Designing a nanobody against antibiotic biosynthesis monooxygenase

The target is antibiotic biosynthesis monooxygenase from Gammaproteobacteria: MIVIIATMKVKEGSGPEFESVMSELADAVRKDEPGNIQYTINLTSDGDYVILEKYKDQAAVQAHQKATHFKTSFPKLSQHLDGPPKIQFLKEVY

The starting nanobody, numbered sequentially like the target: DVQLQESGGGLVQAGGSLRLSCAASGSLDDMLWLGWWRQAPGKEREFVARIVSPDDTYLADSVKGRFTISIDSAENTLALQMNRLKPEDTAVYYCFAFNWVDYWGQGTQVTVSS

The predicted pose of the binder on its target:
């Protein structure tokens, strides 16, 4: 399985709007991506958002990256960001 | 894999203009995030401008109203138009692209003399 950690710094005061768009995206991922195992929206103690994602394999990751619901949502998310997402790709070993 | 190459840097007097260009080996239209960053001597790299679509651009407060970011899909280039340049704008300017991974250019020097 493949794990993605996406860390996002959100502009001051944009938290509620960011969460609203992210929640809609998360619902679409869970509904329409059979290769997605996990998609959760998390908040750090420093106020950063961390999206924890798990996929069956690389094909499922590519399906997510090409998905219309992702491509439609990302411009809406980007207006709330202080910079591009920081992405880590992990292989689940246990 | 995408390679980025900046051009258009140089020496200019305060109040002058420069246009930076960034050529890419892959399609810039496929990128989720395109932008410009800069680094002055002894300072951390700082955000200058980003573009997600022609109608969705954002500029740092320090350059707002003076700089414009644009993409030329036909030429596959990202541009930064810099007007009313100040000595404080002196830096190495980096082209940046994001599509699940980060792509950085090598940088181009802009020097603004008073």
């Amino acid at each position: 399985m493949i794990v993605i950690i996406a860390t996002m710094k959100v502009k001051e005061g944009s938290g509620p709007e960011f969460e609203s768009v992210m929640s809609e995206l998360a619902d679409a991922v869970r509904k329409d991506e059979p290769g997605n195992i996990q998609y959760t929206i998390n908040l750090t103690s420093d106020g950063d958002y961390v999206i924890l994602e798990k996929y069956k394999d690389q094909a499922a990751v590519q399906a997510h990256q090409k998905a219309t619901h992702f491509k439609t949502s990302f411009p809406k998310l980007s207006q709330h960001l202080d910079g591009p997402p920081k992405i880590q790709f992990l292989k689940e070993v246990y | 894999d995408v390679q980025l190459q900046e051009s258009g840097g140089g020496l200019v007097q305060a109040g002058g203009s420069l246009r930076l260009s960034c050529a890419a080996s892959g399609s810039l239209d496929d990128m989720l995030w395109l932008g410009w960053w800069r680094q002055a001597p002894g300072k951390e790299r700082e955000f200058v401008a980003r573009i997600v679509s022609p109608d969705d651009t954002y500029l740092a407060d320090s350059v707002k109203g003076r700089f414009t970011i644009s993409i030329d899909s036909a030429e596959n280039t990202l541009a930064l138009q810099m007007n009313r340049l100040k000595p404080e704008d002196t830096a190495v300017y980096y082209c940046f692209a994001f599509n699940w991974v980060d792509y950085w250019g090598q940088g181009t020097q802009v020097t603004v003399s008073s």

All structures and outcomes here are computed predictions, and none has been tested by experiment.

1. What happens when the starting nanobody, our baseline, takes R50N and V52N in CDR2 and W100L in CDR3? R50 lies near the target's similarly charged K11, V52 touches its P75, and W100 rests against its I4, H64, Q65, F70, I87 and F89. The mutant is far inferior by the score, with no reliable placement on the target. Leucine probably cannot cover the surface that tryptophan does, though any of the three mutations could contribute.

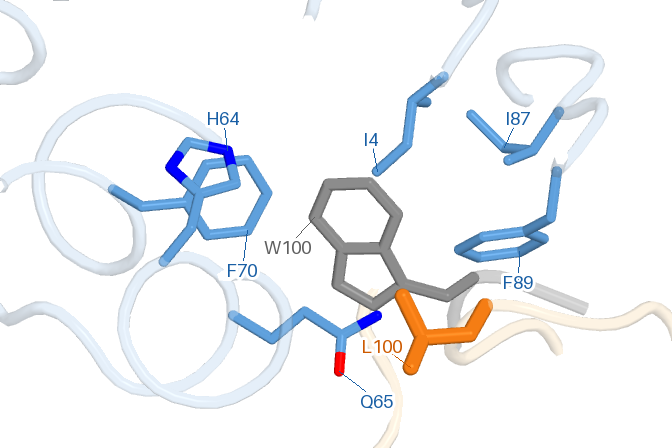
W100L laid onto the baseline's pose near target I4, H64, Q65, F70, I87 and F89, with the old side chain gray, the new one orange and target residues blue. These views use one predicted model apiece and draw its polar contacts as dashes; some don't hold up in repeat predictions, and the text doesn't count them.

2. How does the baseline respond to L32D in CDR1 with F96I in CDR3? L32 lies against the target's helical F70 and F74, and F96 against its loop residue P84. By the score, this mutant is far inferior, and its position is uncertain. A charged aspartate beside two phenylalanines is a plausible cause, although F96I is not tested separately.

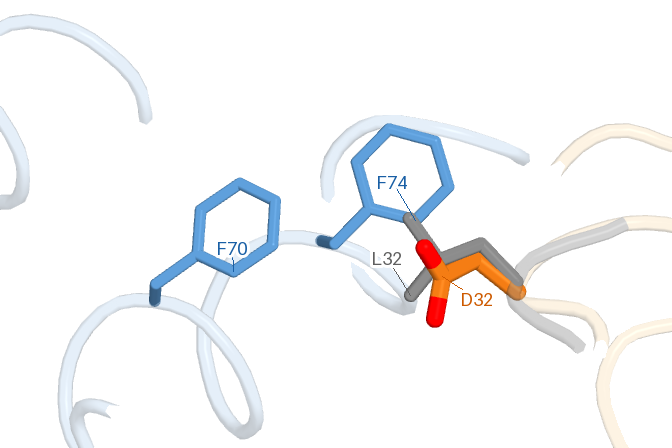
L32D with target F70 and F74.

3. What about F98W and V101K, both in CDR3? F98 touches the target's P84, P85 and I87, while V101 has no consistent contact. The mutant is superior by the score and becomes the baseline. W98 keeps those partners and reaches F74 too, whereas K101 makes no lasting contact. Binder R50 leaves target K11 and hydrogen-bonds to S78, and binder V52 and Y58 lose their packing. The larger ring probably helps by bridging the target's helix and loop, but it is not isolated from V101K.

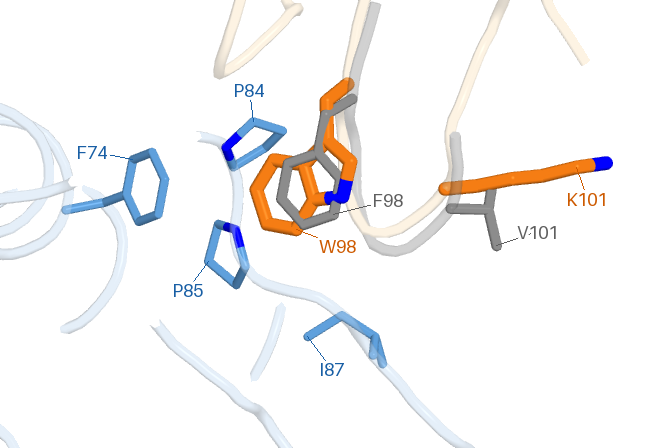
F98W and V101K with target F74, P84, P85 and I87.

4. Where do L32I and W33S in CDR1, together with R50N, lead? On the target, L32 touches F70 and F74, W33 covers S78, L81, G83 and P84, and R50 hydrogen-bonds to S78. The result is inferior by the score. The nanobody shifts: I32 adds target K71 and P75, S33 touches F74 and bonds to S78, and N50 bonds to the P75 backbone. Framework residues W37 and F47 gain contacts, but W33's hold on the loop is gone and W98 loses P84, which may outweigh the gains.

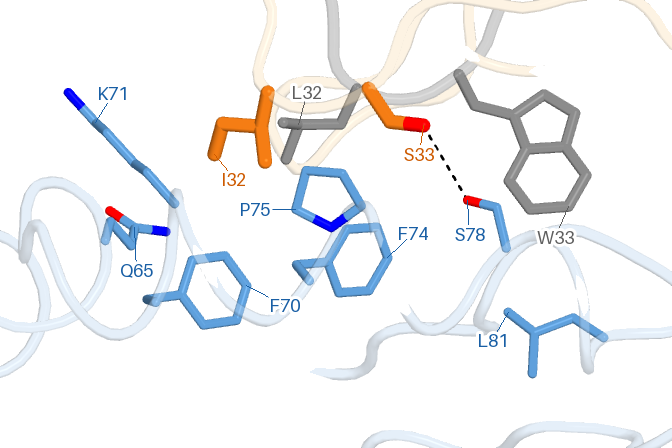
L32I and W33S with target Q65, F70, K71, F74, P75, S78 and L81.

5. What comes of combining W33F, R50V and W98F? W33 spans target S78, L81, G83 and P84, R50 bonds to S78, and W98 meets F74, P84, P85 and I87. This mutant is far inferior by the score, and no dependable complex emerges. Shrinking two rings while removing a hydrogen-bond donor may take too much from neighboring patches at once.

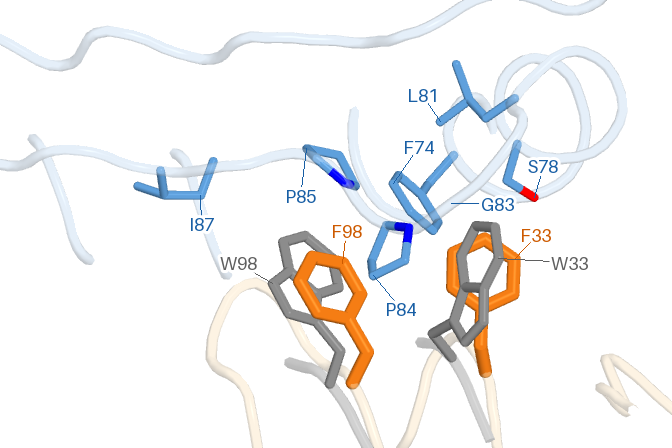
W33F and W98F laid onto the baseline's pose near target F74, S78, L81, G83, P84, P85 and I87.

6. How does W33Y fare alone, replacing the ring that covers target S78, L81, G83 and P84? It is inferior by the score. Y33 keeps only G83 and P84, and binder R50 loses a hydrogen bond to S78, although V52 and Y58 regain target P75 and K11. In this setting, tyrosine seems to give up surface without finding a polar partner.

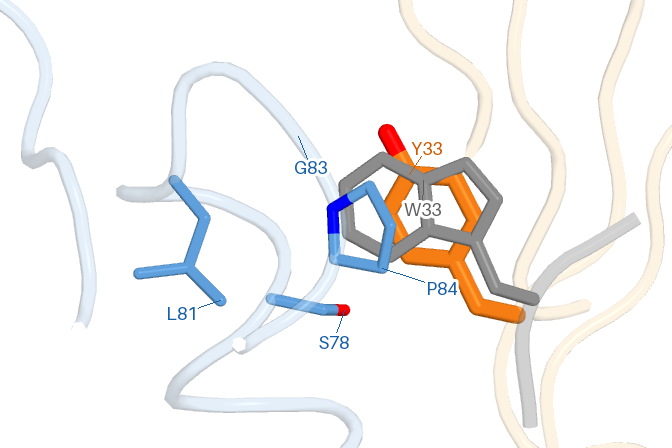
W33Y with target S78, L81, G83 and P84.

7. And if W33Y comes with Y58K in CDR2? W33 has the same partners as before, while Y58 only grazes target K11 and Q79. The mutant is about level by the score, so the baseline stays. K58 forms a salt bridge with target D82 and bonds to the L81 backbone, despite lying near the positive K11. Y33 touches F74, D82, G83 and P84 and bonds to the D82 backbone, and binder F47 also meets D82. Only Y58K separates this mutant from the previous one, so lysine appears to recover the loss, perhaps by anchoring the loop within tyrosine's reach.

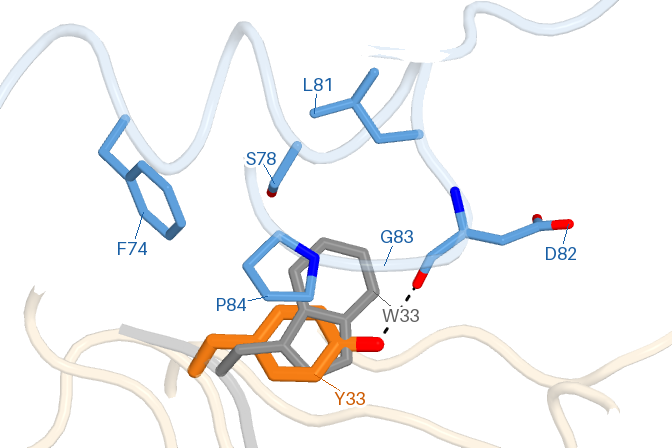
W33Y with target F74, S78, L81, D82, G83 and P84.

8. What is the effect of L32G, R50K and Y58R? L32 sits against target F70 and F74, R50 makes two kinds of hydrogen bond to S78, and Y58 brushes K11 and Q79. By the score, the combination is inferior. R58 engages L81 and D82 as lysine did, also near K11, and binder V52 regains P75. However, G32 hardly reaches F74, and K50 keeps only the bond to the S78 backbone. Those losses may exceed the value of the salt bridge.

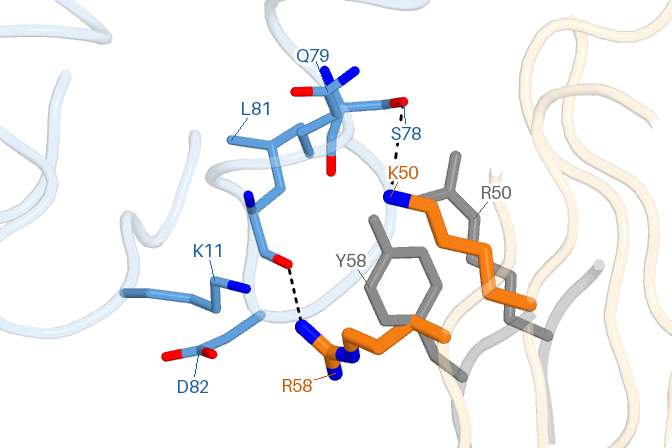
R50K and Y58R with target K11, S78, Q79, L81 and D82.

9. How do Y58D, F96L and W98F work together? Y58 skims target K11 and Q79, F96 touches P84, and W98 contacts F74, P84, P85 and I87. This mutant is inferior by the score. D58 scarcely meets K11, L96 scarcely meets P84, and F98 loses F74. Binder W100 gains F89, but R50 loses its bond to the S78 backbone. Thinner packing across the helix and loop is a likely reason, and aspartate cannot form a salt bridge with target D82.

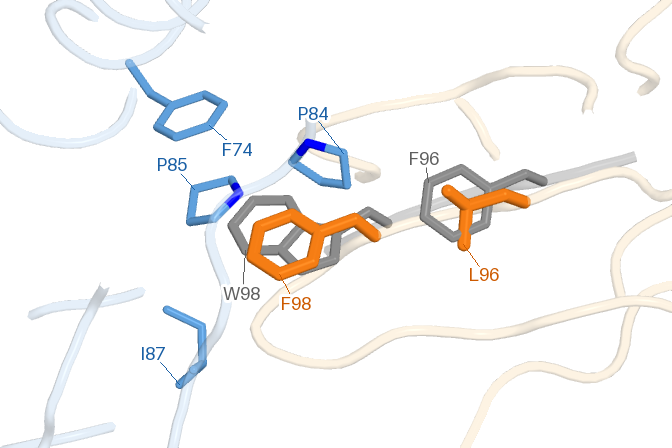
W98F and F96L with target F74, P84, P85 and I87.

10. What does W100E do by itself, at a position resting on target H64, Q65, F70 and I87? The mutant is far inferior by the score and has no trustworthy pose. Here the loss belongs to a single mutation. Glutamate offers much less nonpolar surface than tryptophan, and its charge is probably costly to bury against F70 and I87.

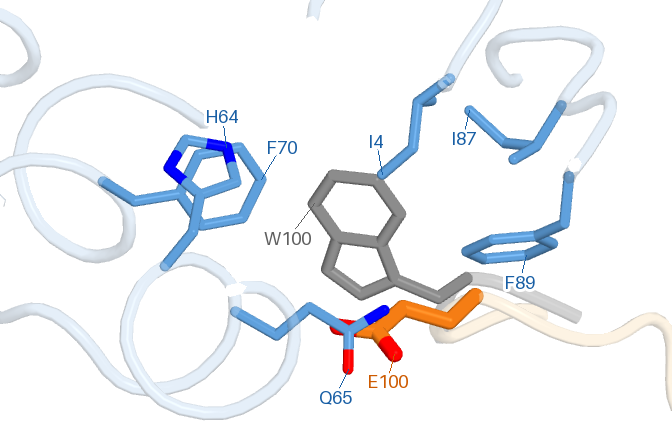
W100E laid onto the baseline's pose near target I4, H64, Q65, F70, I87 and F89.

11. What if L32F is paired with W100I? L32 contacts target F70 and F74, and W100 contacts H64, Q65, F70 and I87. The pair is far inferior by the score, leaving the nanobody's placement unresolved. As with W100L, nonpolar character may not substitute for a broad, flat ring, though L32F could share the responsibility.

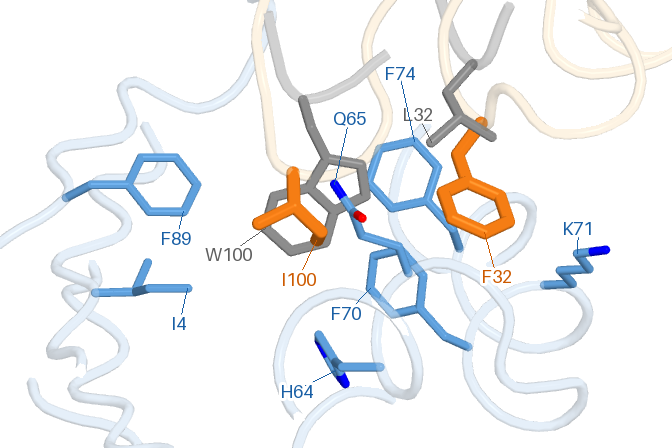
W100I and L32F with target I4, H64, Q65, F70, K71, F74 and F89.

12. What follows from V52L, Y58K and F96L? V52 has no stable contact, Y58 lightly touches target K11 and Q79, and F96 lies on P84. The mutant is superior by the score, and all three mutations enter the baseline. L52 reaches P75, L96 retains P84, and K58 bonds to the L81 backbone and pairs with D82, still near K11. Binder F47 gains D82 and D56 bonds to Q79, while L32 loses F70 and R50 loses a bond to S78. CDR2 now holds both helix and loop, a plausible benefit that cannot be assigned to one mutation.

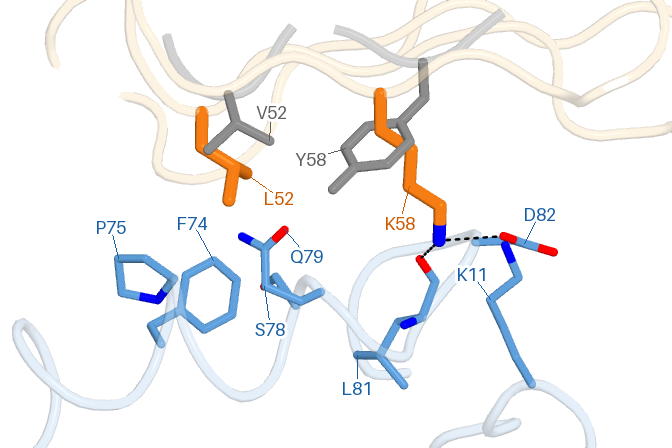
Y58K and V52L with target K11, F74, P75, S78, Q79, L81 and D82.

13. How does this baseline take L32N, L52I and L96G? The three leucines touch target F74, P75 and P84, respectively. By the score, the mutant is far inferior. N32 and I52 keep their partners, but G96 no longer holds P84. A gap beside the proline, a more flexible backbone or a polar amide against F74 could each matter, and the contacts alone do not explain so large a drop.

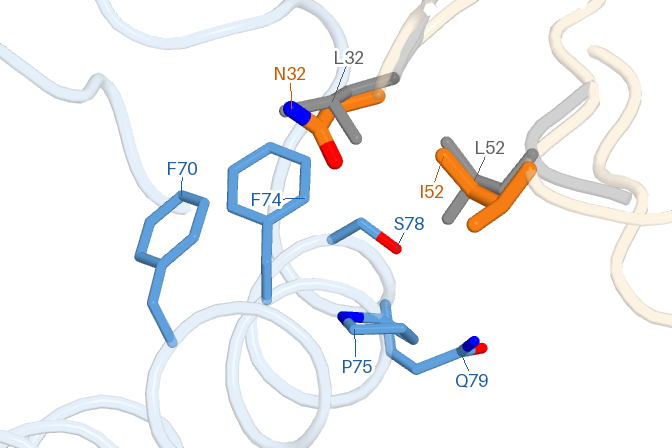
L52I and L32N with target F70, F74, P75, S78 and Q79.

14. What does W33Y do on the present baseline, where W33 touches target F74, S78, L81, D82, G83 and P84? It is superior by the score and is carried forward. Y33 gives up S78 and L81, keeps the rest and hydrogen-bonds to the D82 backbone. The same mutation was a setback in mutant 6, so its value depends on its surroundings. The bond appears here and in mutant 7, both carrying K58, which suggests that the two binder residues cooperate on this loop.

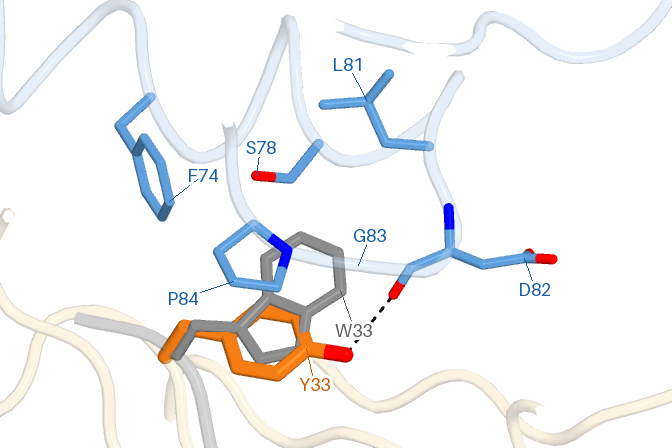
W33Y with target F74, S78, L81, D82, G83 and P84.

15. What happens with Y33W, K58S and L96F? Y33 packs from target F74 to the loop and bonds to the D82 backbone, K58 engages L81 and D82, and L96 touches P84. The mutant is far inferior by the score. W33 regains S78 and L81, F96 keeps P84, and binder L32 recovers F70. But S58 has no lasting partner, the polar links to the loop vanish, and binder W37 and F47 lose G83 and D82. Releasing that loop is the likeliest cause.

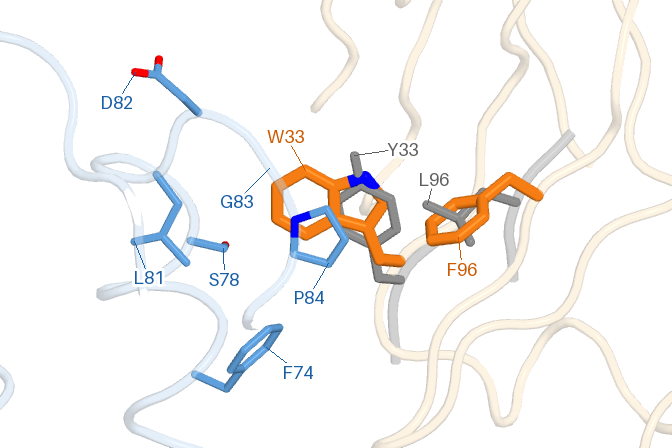
Y33W and L96F with target F74, S78, L81, D82, G83 and P84.

16. How does Y33I compare, replacing a residue that touches target F74, D82, G83 and P84 and bonds to the D82 backbone? By the score, it is far inferior. I33 retains only F74 and P84, although binder W37 gains P84. Isoleucine has neither tyrosine's reach nor its hydroxyl, so this position probably needs more than a nonpolar filler.

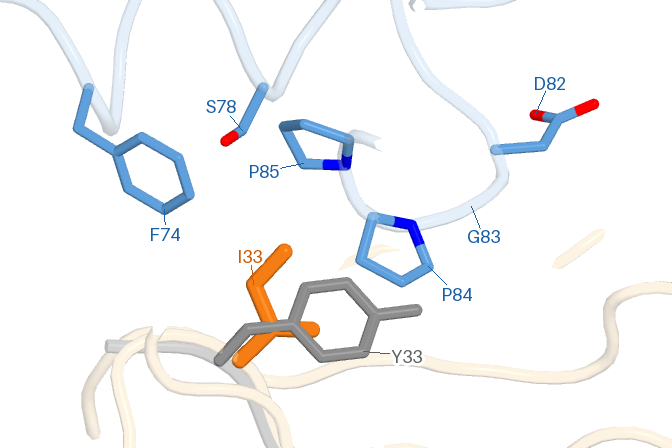
Y33I with target F74, S78, D82, G83, P84 and P85.

17. What results from D56N and K58R in CDR2, along with W100Y? D56 bonds to target Q79, K58 engages L81 and D82, and W100 covers H64, Q65, F70, I87 and F89. The mutant is far inferior by the score, and the baseline stands. R58 preserves lysine's bonds but lies near K11, and binder R50 gains a bond to the S78 backbone. N56 loses Q79 and only brushes P75, while Y100 loses H64 and F89. The smaller ring and the missing Q79 bond may both contribute.

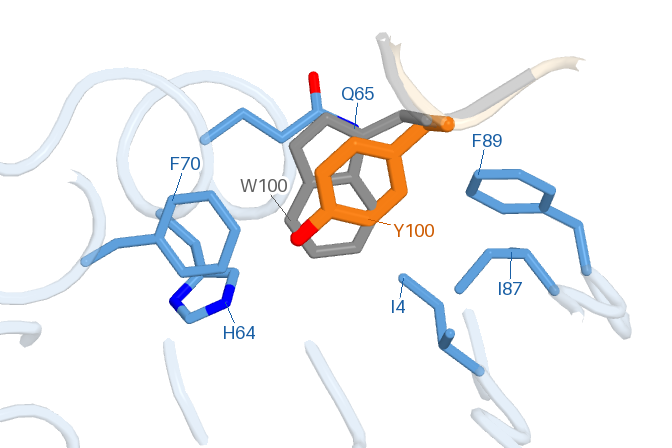
W100Y with target I4, H64, Q65, F70, I87 and F89.

The best design overall is mutant 14, carrying W33Y, V52L, Y58K, F96L, F98W and V101K. It is far superior to the start by the score, and its interface is predicted with confidence.

Its sequence is: DVQLQESGGGLVQAGGSLRLSCAASGSLDDMLYLGWWRQAPGKEREFVARILSPDDTKLADSVKGRFTISIDSAENTLALQMNRLKPEDTAVYYCLAWNWKDYWGQGTQVTVSS

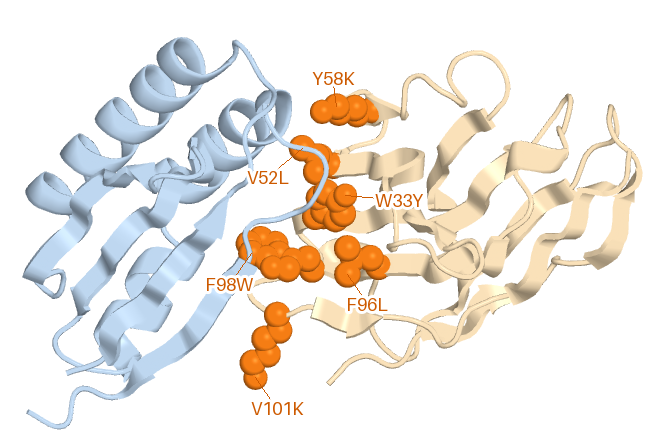
The final complex, with the target pale blue, the binder pale orange and side chains that differ from the start shown as orange spheres.

What does this target want from a binder? The predictions favor two tryptophans in CDR3. W100 covers target H64, Q65, F70, I87 and F89, while W98 spans F74, P84, P85 and I87 and bonds to the P85 backbone. At the target's loop, they favor binder K58, which pairs with D82 and bonds to the L81 backbone, together with Y33, which bonds to the D82 backbone. Framework W37 and F47 pack alongside. Binder leucines 32, 52 and 96 supply nonpolar contact with target F74, P75 and P84, and binder D56 bonds to Q79, though none of these four is tested alone. K101 has no evident role at the interface.

The predictions argue against smaller or charged replacements for binder W100, isoleucine at 33, and introducing Y33 without support such as K58. With less certainty, because the mutations come in groups, they also disfavor polar residues or glycine at 32, glycine at 96, phenylalanine at 98 and loss of the positive charge at 58.